Designing a minibinder for a Thioalkalivibrio chorismatase-like protein

How can a small helical protein grip a surface where oily side chains lie beside charges and exposed backbone? This site combines leucines and prolines with an arginine, a glutamate and several loops. Covering nonpolar groups is generally favorable, while taking water away from polar ones carries a cost unless they find new partners.

The target is a chorismatase FkbO/Hyg5-like N-terminal domain-containing protein from Thioalkalivibrio, possibly just one domain of it: MAPHLHNRLVSPGTTLPDGLHVRLDASAGIHAESGQIEVTPGLEALPPDLYIENWWGDGPARGTSAAPLHLLEFDDVLFAAWQGPDHPLREQTKQAYRQLLNACRERRFEHPARIWNYFSDIHGDEQGQERYQAFCIGRAEALETLEVPLGSMPAATAIGTRQPGLFVYLIATRAPARAIENPRQVSAYHYPERYSPRSPAFARATLLLTATGPMLMVSGTASIVGHESRHPDDVVAQARETVANLQALHDTAGRELPGPSWLRVYLRRPEDRAAVAGVIAEHYKAMKPGPVIQWAQGDICRPELLLEIEGVHA

The starting binder has 64 residues: MTERDRKIKVYMKQAVEIYGPERVARAQAVSLNWAQAQGMSEADARALFAEAHREVEEEQRRRQ

Computed backbone of the complex, before any changes:
């Protein structure tokens, strides 16, 4: 059965269907009630483009919440969200992934399609280890316990926030999806150990065949070629390289797919917005309309990376 | 072949690749639903799926 999965970025004040709603405002938390999970992951969108990211399925929404875990089930898609402390990050990440993935299996949504991760102080030290590395270790330990190969994980994003809390949320389906790797990059689960003792576990994109058409969900993508960060201290060159990586993913998934419906750009430095916007606008200038773009301040997984871009083609 | 039919065939080949050889019937069901939603008759959709399925199998054999 092809999943009925829908998404949009919408302006504030738009009436939202029941589903997963993600807001980038000053607050941090998860609010779940019948038919809805609202996530505010501790990132702030840059004005004036304050969009709400919204995902929904068809049929009745069935919510189950027992903190730290929040579930919202439709007939053929599951939205799952986890919120807890982000110290100690290794153990909290292990707990989050074990609880989220077990919930997917128990409800027979065996195919995670997209995962988001947000936590504070991503380059900070915790018990003598970089917190991003602790996150990667905790995730890998959960996957080992569950007997899930690192290379089987879907598209994902991990962004450092400036507010406390670990937020992990996902979309899972009963139907399989295709992991898309980037021919310009080494798969993340094959990165050398100097980046982390345990490799990151995510695909560069997930291609899902929904009931209304193909959907490409693009991971947080940066200016990495092979396994190496490119263009330190040069945000324009990093933006061009990042967009080249996005284009390579699009081409690999299928040139017949439309361009991105929307992009989210995470900027380490908000003042870089105009320069990055120029690069994106030039690349997509022939596309009418162009992608909707949400801008946010966030810390990318490597300190030298100044921006990261995720998005959806549908 | 029309542009619509070409895009439908691309979808069908993607379905065959995603579901794999053990779930071809699922790939077909998804493909026929999509093709008919785009205005293709069931008979034409079945014929196009058979073509897409053969092409994916041939491509996979050439890779291995």
């Amino acid at each position: 059965m092809a999943p009925h999965l829908h998404n949009r970025l919408v302006s504030p004040g738009t009436t939202l269907p029941d589903g997963l709603h993600v807001r980038l405002d000053a607050s941090a938390g998860i609010h779940a009630e019948s038919g809805q999970i609202e996530v505010t992951p501790g990132l702030e969108a840059l004005p004036p483009d304050l969009y709400i990211e919204n995902w929904w399925g068809d049929g009745p929404a069935r919510g189950t919440s027992a903190a730290p875990l929040h579930l919202l089930e439709f007939d053929d898609v599951l939205f799952a969200a986890w919120q807890g402390p982000d110290h100690p990050l290794r153990e909290q990440t292990k707990q989050a992934y074990r609880q989220l993935l077990n919930a997917c299996r128990e409800r027979r949504f065996e195919h995670p399609a997209r995962i988001w991760n947000y936590f504070s102080d991503i380059h900070g030290d915790e018990q003598g280890q970089e917190r991003y590395q602790a996150f990667c270790i905790g995730r890998a330990e959960a996957l080992e316990t569950l007997e899930v190969p690192l290379g089987s994980m879907p598209a994902a994003t991990a962004i450092g926030t400036r507010q406390p809390g670990l937020f992990v949320y996902l979309i899972a389906t009963r139907a399989p999806a295709r992991a898309i790797e980037n021919p310009r990059q080494v798969s993340a689960y094959h990165y050398p150990e100097r980046y982390s003792p345990r490799s990151p576990a995510f695909a560069r994109a997930t291609l899902l065949l929904t009931a209304t058409g193909p959907m490409l969900m693009v991971s947080g993508t940066a200016s990495i070629v092979g396994h190496e960060s490119r263009h330190p201290d040069d945000v324009v060159a990093q933006a061009r390289e990042t967009v080249a990586n996005l284009q390579a993913l699009h081409d690999t998934a299928g040139r017949e797919l439309p361009g991105p419906s929307w992009l989210r750009v995470y900027l380490r430095r908000p003042e870089d917005r105009a320069a990055v916007a120029g690069v994106i606008a030039e690349h997509y200038k022939a596309m009418k309309p162009g992608p909707v773009i949400q801008w946010a301040q966030g810390d990318i997984c490597r300190p030298e990376l100044l921006l990261e871009i995720e998005g959806v083609h549908a | 072949m029309t542009e619509r039919d070409r895009k439908i065939k691309v979808y069908m080949k993607q379905a065959v690749e995603i579901y794999g050889p053990e779930r071809v019937a699922r790939a077909q069901a998804v493909s026929l639903n999509w093709a008919q939603a785009q205005g293709m008759s069931e008979a034409d959709a079945r014929a196009l799926f058979a073509e897409a399925h053969r092409e994916v199998e041939e491509e996979q054999r050439r890779r291995q």

All structures and binding effects described here are computed, and none has been tested by experiment.

Problem: The binder's Ile18, in its first helix, rests against the target's Pro176, Ala177, Arg178 and Leu209. What does Ile18Ala do?

Solution: Predicted binding is weaker than for the starting design. The model cannot place this variant reliably, so its contacts are unknown, but a lone methyl group probably covers too little of the patch.

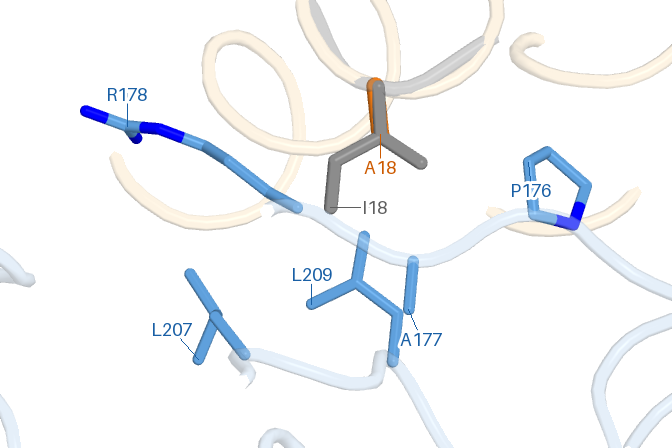
Ile18Ala overlaid on the starting pose, with the old side chain gray, the new one orange, and target residues including Pro176, Arg178 and Leu209 blue. Dashes in these pictures mark polar contacts in a single prediction; a bond that most other predictions lack is treated as absent in the text.

Problem: How does a much larger side chain, Ile18Trp, fare against those same four target residues?

Solution: It underperforms in silico, again without a dependable pose. Since both shrinking and enlarging the residue lose ground, the patch seems to suit a medium-sized hydrophobic group.

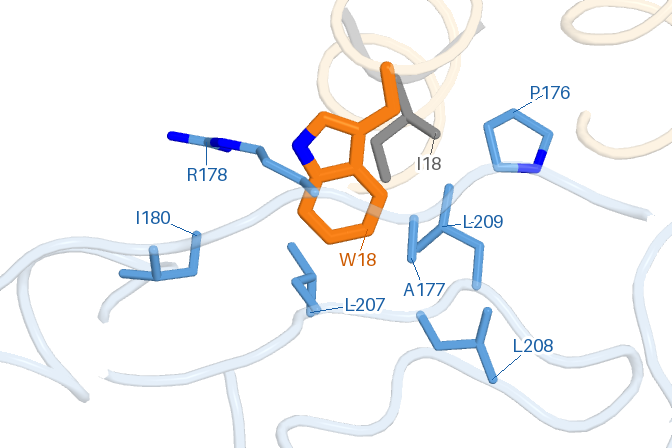
Ile18Trp overlaid on the starting pose, near the target's Pro176, Arg178, Leu207 and Leu209.

Problem: The binder's Val10, also in the first helix, touches the target's Glu256. What happens when Val10Lys puts a positive charge here?

Solution: The mutation is expected to reduce affinity, and the binding geometry is uncertain. Opposite charges can attract, but an exposed salt bridge may not repay the cost of restraining a flexible lysine and losing valine's compact contact.

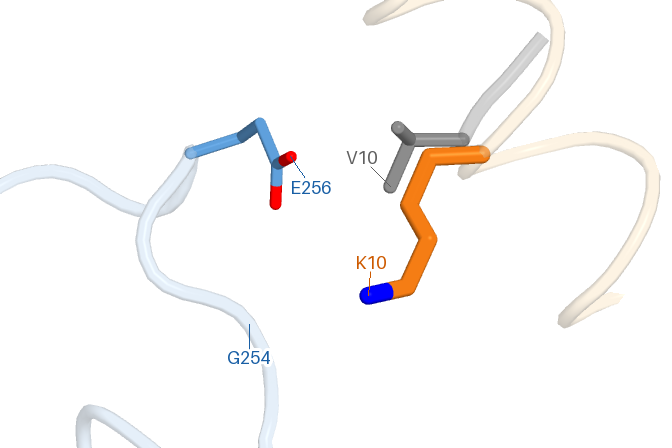
Val10Lys beside the target's Gly254 and Glu256.

Problem: Next along the binder, Tyr11 lies against the target's Leu209, Gly213 and Pro214 and hydrogen-bonds to the backbone of Thr210. What follows from Tyr11Glu?

Solution: This design underperforms the starting one in silico. No trustworthy arrangement emerges, though exchanging a ring for a charge next to nonpolar residues is a plausible cause.

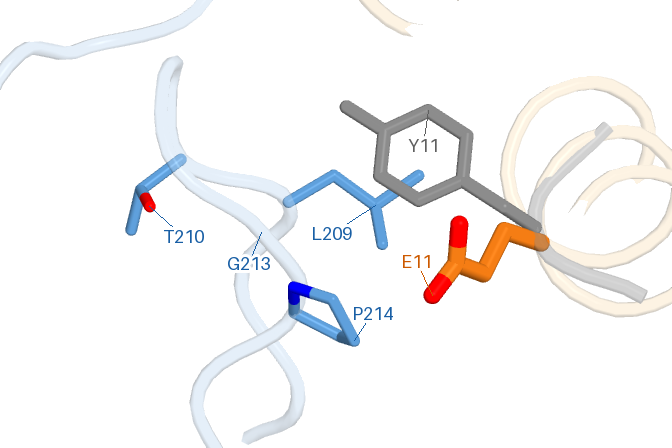
Tyr11Glu overlaid on the starting pose, with the target's Leu209, Thr210, Gly213 and Pro214.

Problem: In the binder's second helix, Trp34 leans on a target loop at Thr212 and Gly213. What is the effect of Trp34Asn?

Solution: Predicted binding weakens, and the new contacts cannot be established. A small polar amide probably offers the loop less packing surface than an aromatic ring does.

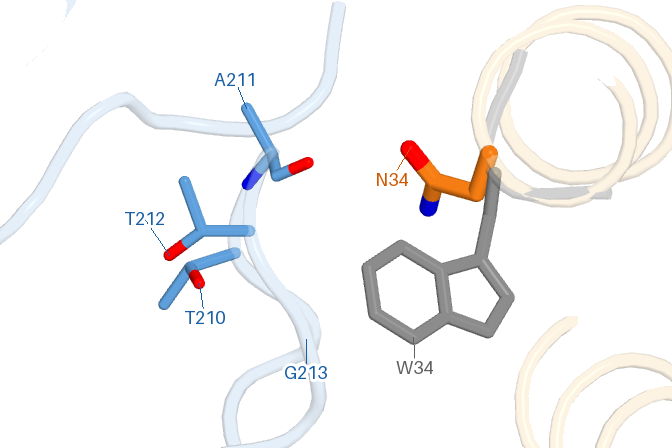
Trp34Asn overlaid on the starting pose, along the target loop from Thr210 to Gly213.

Problem: Suppose the tryptophan facing that loop becomes an acid instead. How does Trp34Asp compare with the starting design?

Solution: It too is expected to reduce affinity, and its placement is unresolved. Aspartate likely shares asparagine's shortage of surface while adding a charge that is costly to shield from water.

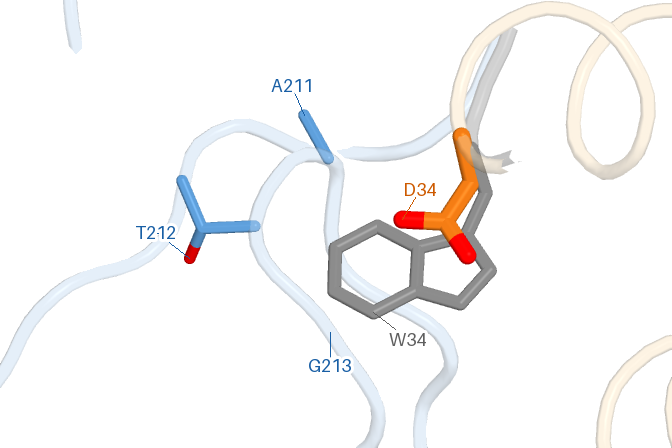
Trp34Asp overlaid on the starting pose, by the target's Ala211, Thr212 and Gly213.

Problem: Tyr19, at the end of the binder's first helix, contacts the target's Pro176. Tyr19Phe removes only its hydroxyl. Does that matter?

Solution: Apparently so, because predicted binding is weaker and the pose becomes uncertain. The starting contacts do not explain this, since they include no hydrogen bond from that hydroxyl to the target.

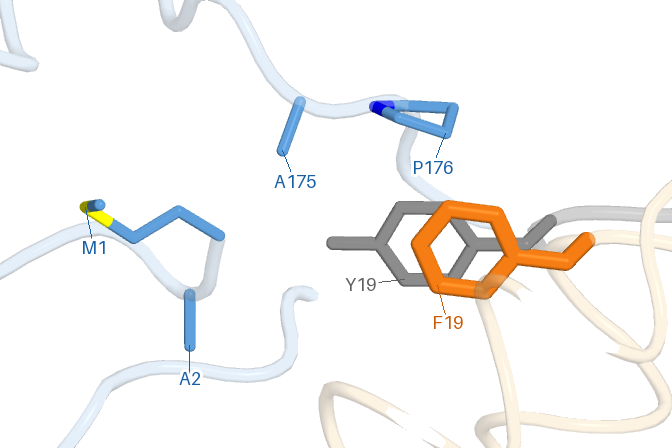
Tyr19Phe near the target's Met1, Ala2, Ala175 and Pro176.

Problem: Return to the binder's Tyr11, with its packing around the target's Leu209 and its hydrogen bond to Thr210. What does the uncharged replacement Tyr11Asn do?

Solution: It underperforms in silico, leaving no reliable contacts to inspect. Asparagine can form hydrogen bonds, but probably lacks the reach and surface of tyrosine. Charge alone therefore seems insufficient to explain the glutamate result.

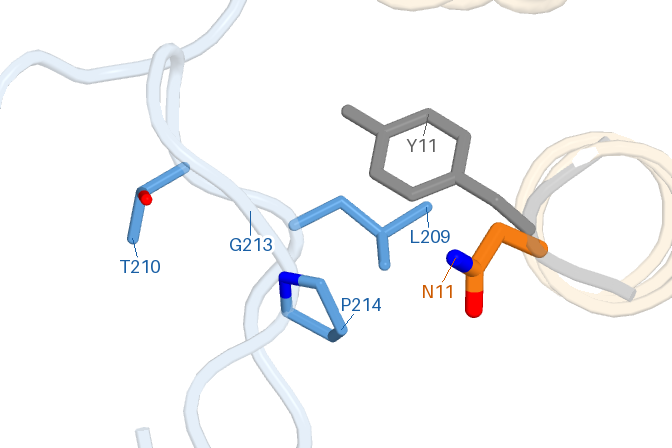
Tyr11Asn overlaid on the starting pose, facing the target's Leu209, Thr210, Gly213 and Pro214.

Problem: What if Tyr19Ala trims the binder side chain that meets the target's Pro176 down to a methyl group?

Solution: Affinity is expected to fall, and the model settles on no clear pose. Lost packing against proline may contribute, although the phenylalanine result suggests that the hydroxyl matters as well.

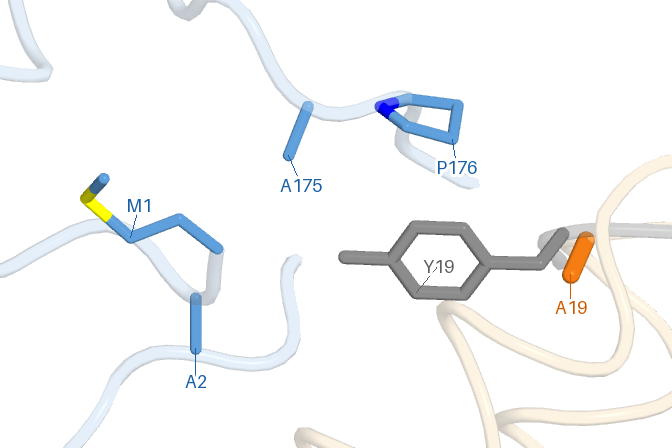
Tyr19Ala overlaid on the starting pose, near the target's Met1, Ala2, Ala175 and Pro176.

Problem: Val10His places an imidazole ring where the binder's valine meets the target's Glu256. Which way does the prediction move?

Solution: It moves toward weaker binding, with the geometry in doubt. As with lysine, a longer polar group may fit less well than compact valine. The starting sequence remains the best design so far.

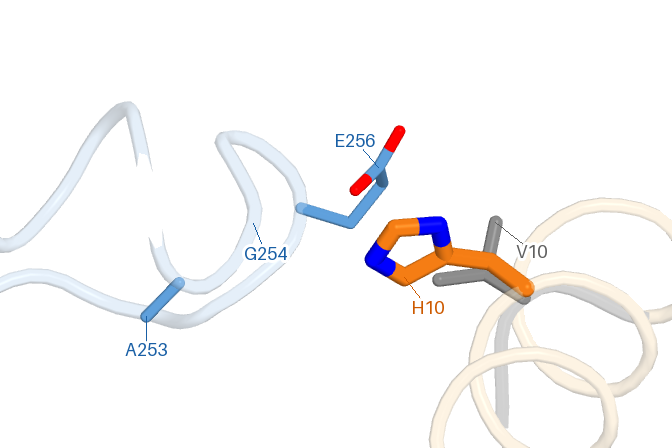
Val10His overlaid on the starting pose, beside the target's Ala253, Gly254 and Glu256.

Problem: The binder's Gln14, in the first helix, touches the target's Leu207 and Leu209 and hydrogen-bonds to the backbone of Ala253. What comes of Gln14Leu?

Solution: It outperforms the starting design in silico and becomes the best design so far. Leu14 gives up the hydrogen bond, keeps both leucine contacts and adds the target's Pro214. Elsewhere, the binder's Val30 now reaches the target's Met1, and its Trp34 reaches the target's Ala211. A better match to the nonpolar strand residues probably outweighs the lost bond.

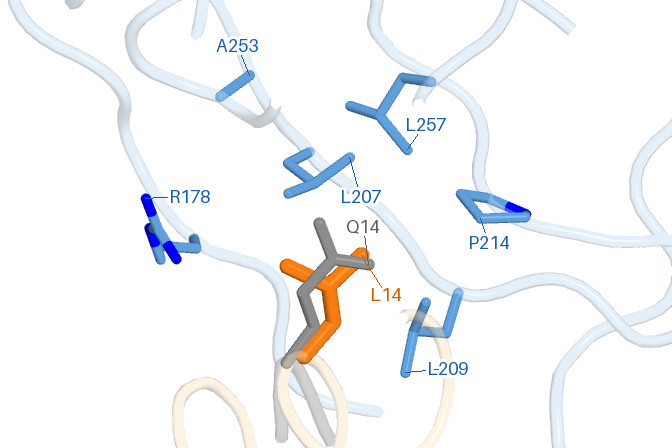
Gln14Leu among the target's Leu207, Leu209, Pro214 and Ala253.

Problem: With the binder's Leu14 now against the target's Leu207, Leu209 and Pro214, what does Leu14Lys do?

Solution: Predicted binding is far weaker than for the best design so far, so leucine stays. The pose is unreliable, but pressing a charge into this oily patch would likely carry a heavy penalty, one that neither leucine nor neutral glutamine pays.

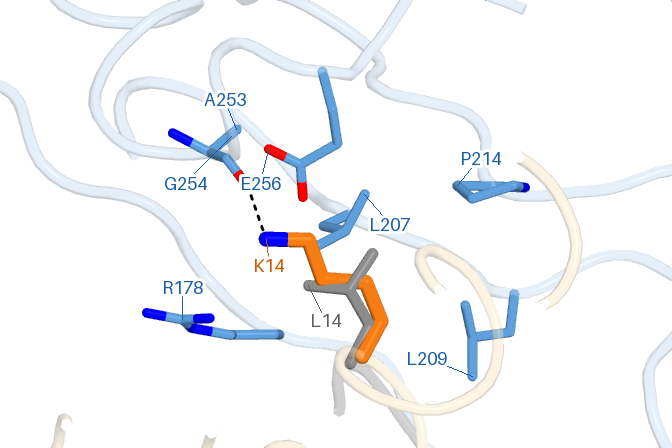
Leu14Lys with target residues including Leu207, Leu209, Pro214 and Glu256.

Problem: Arg26, in the binder's second helix, has no consistent contact with the target. What is the result of reversing its charge with Arg26Glu?

Solution: The mutation is expected to enhance affinity, making Gln14Leu + Arg26Glu the best design so far. Glu26 has no regular partner on the target either, so contacts do not explain the gain. Longer-range electrostatics or an effect on the binder's own helix are possibilities.

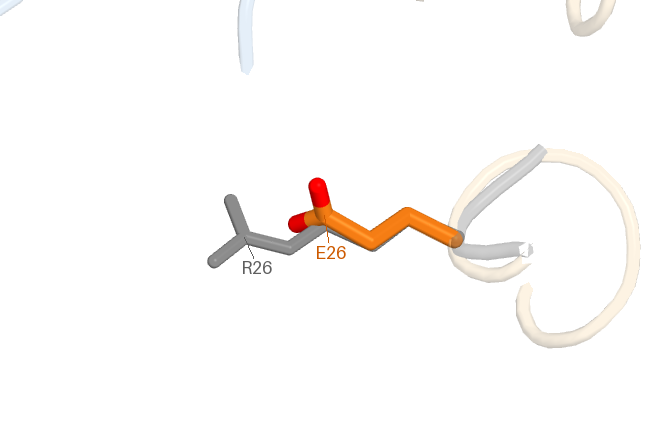
Arg26Glu on the binder, with no target residue near enough to be drawn.

Problem: The binder's Tyr11 still touches the target's Leu209, Gly213 and Pro214 and bonds to the Thr210 backbone. How does the hydrophobic replacement Tyr11Ile fare?

Solution: It underperforms the best design so far in silico and is dropped. Ile11 retains only the Pro214 contact. The binder's Trp34 picks up both the Leu209 contact and a hydrogen bond to the Thr210 backbone, apparently without making up the loss. All three replacements of Tyr11 suggest that this position benefits from a long ring with a polar tip.

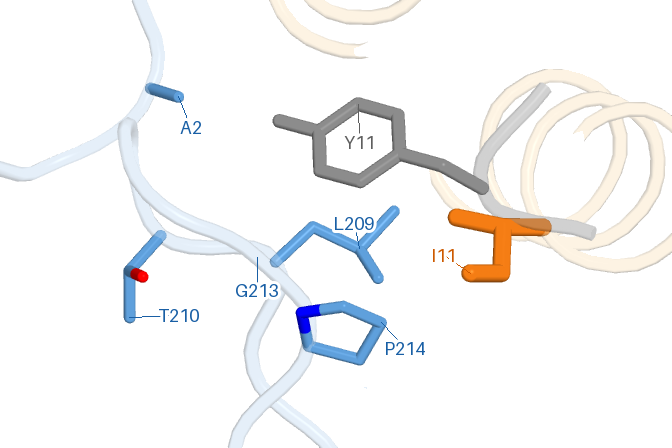
Tyr11Ile near the target's Leu209, Thr210, Gly213 and Pro214.

Problem: In the best design so far, the binder's Trp34 lies along the target's Ala211, Thr212 and Gly213. What happens with Trp34Tyr?

Solution: Predicted binding is far stronger, and the mutation is kept. Tyr34 still meets Thr212 and Gly213 but no longer Ala211, so the contacts alone do not account for the large gain. Perhaps the smaller ring sits more comfortably against the loop while preserving the flat surface that asparagine and aspartate lack.

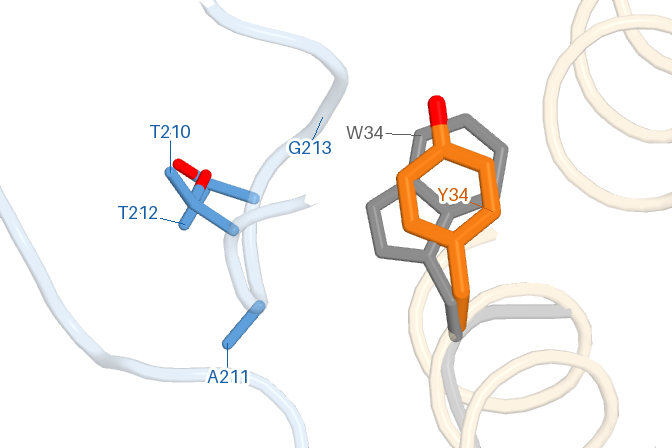
Trp34Tyr beside the target's Thr210, Ala211, Thr212 and Gly213.

The best design overall is Gln14Leu + Arg26Glu + Trp34Tyr, which far outperforms the start in silico and has a confidently predicted interface: MTERDRKIKVYMKLAVEIYGPERVAEAQAVSLNYAQAQGMSEADARALFAEAHREVEEEQRRRQ

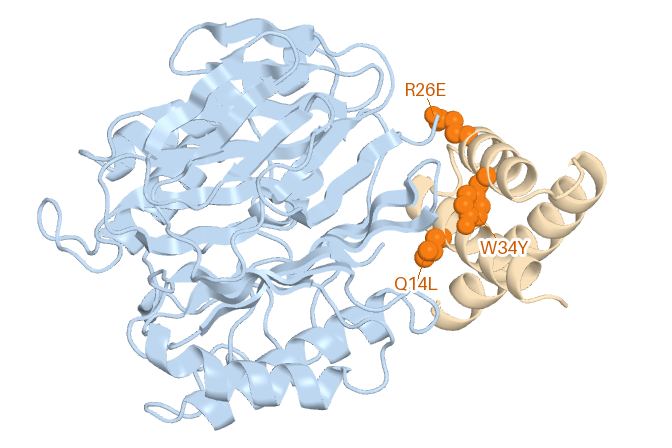
The final complex, with the target pale blue, the binder pale orange, and the side chains from Gln14Leu + Arg26Glu + Trp34Tyr as orange spheres.

The predictions favor a first helix that covers the target's nonpolar patch with medium-sized hydrophobic side chains: binder Leu14 on Leu207, Leu209 and Pro214, and binder Ile18 on Pro176, Ala177, Arg178 and Leu209. Around them, they favor three binder tyrosines. Tyr11 combines packing with a hydrogen bond to the target's Thr210 backbone, Tyr19 meets its Pro176, and Tyr34 lies against its Thr212 and Gly213.

At the edges of the modeled interface, the binder's compact Val10 touches the target's Glu256, and its Glu17, never varied here, forms a salt bridge with the target's Arg178. Away from direct contact, glutamate is preferred to arginine at binder position 26. The predictions argue against lysine at binder position 14 above all, and also against long polar groups at 10, very small or very bulky ones at 18, small polar ones at 34, and giving up tyrosine at 11 or 19.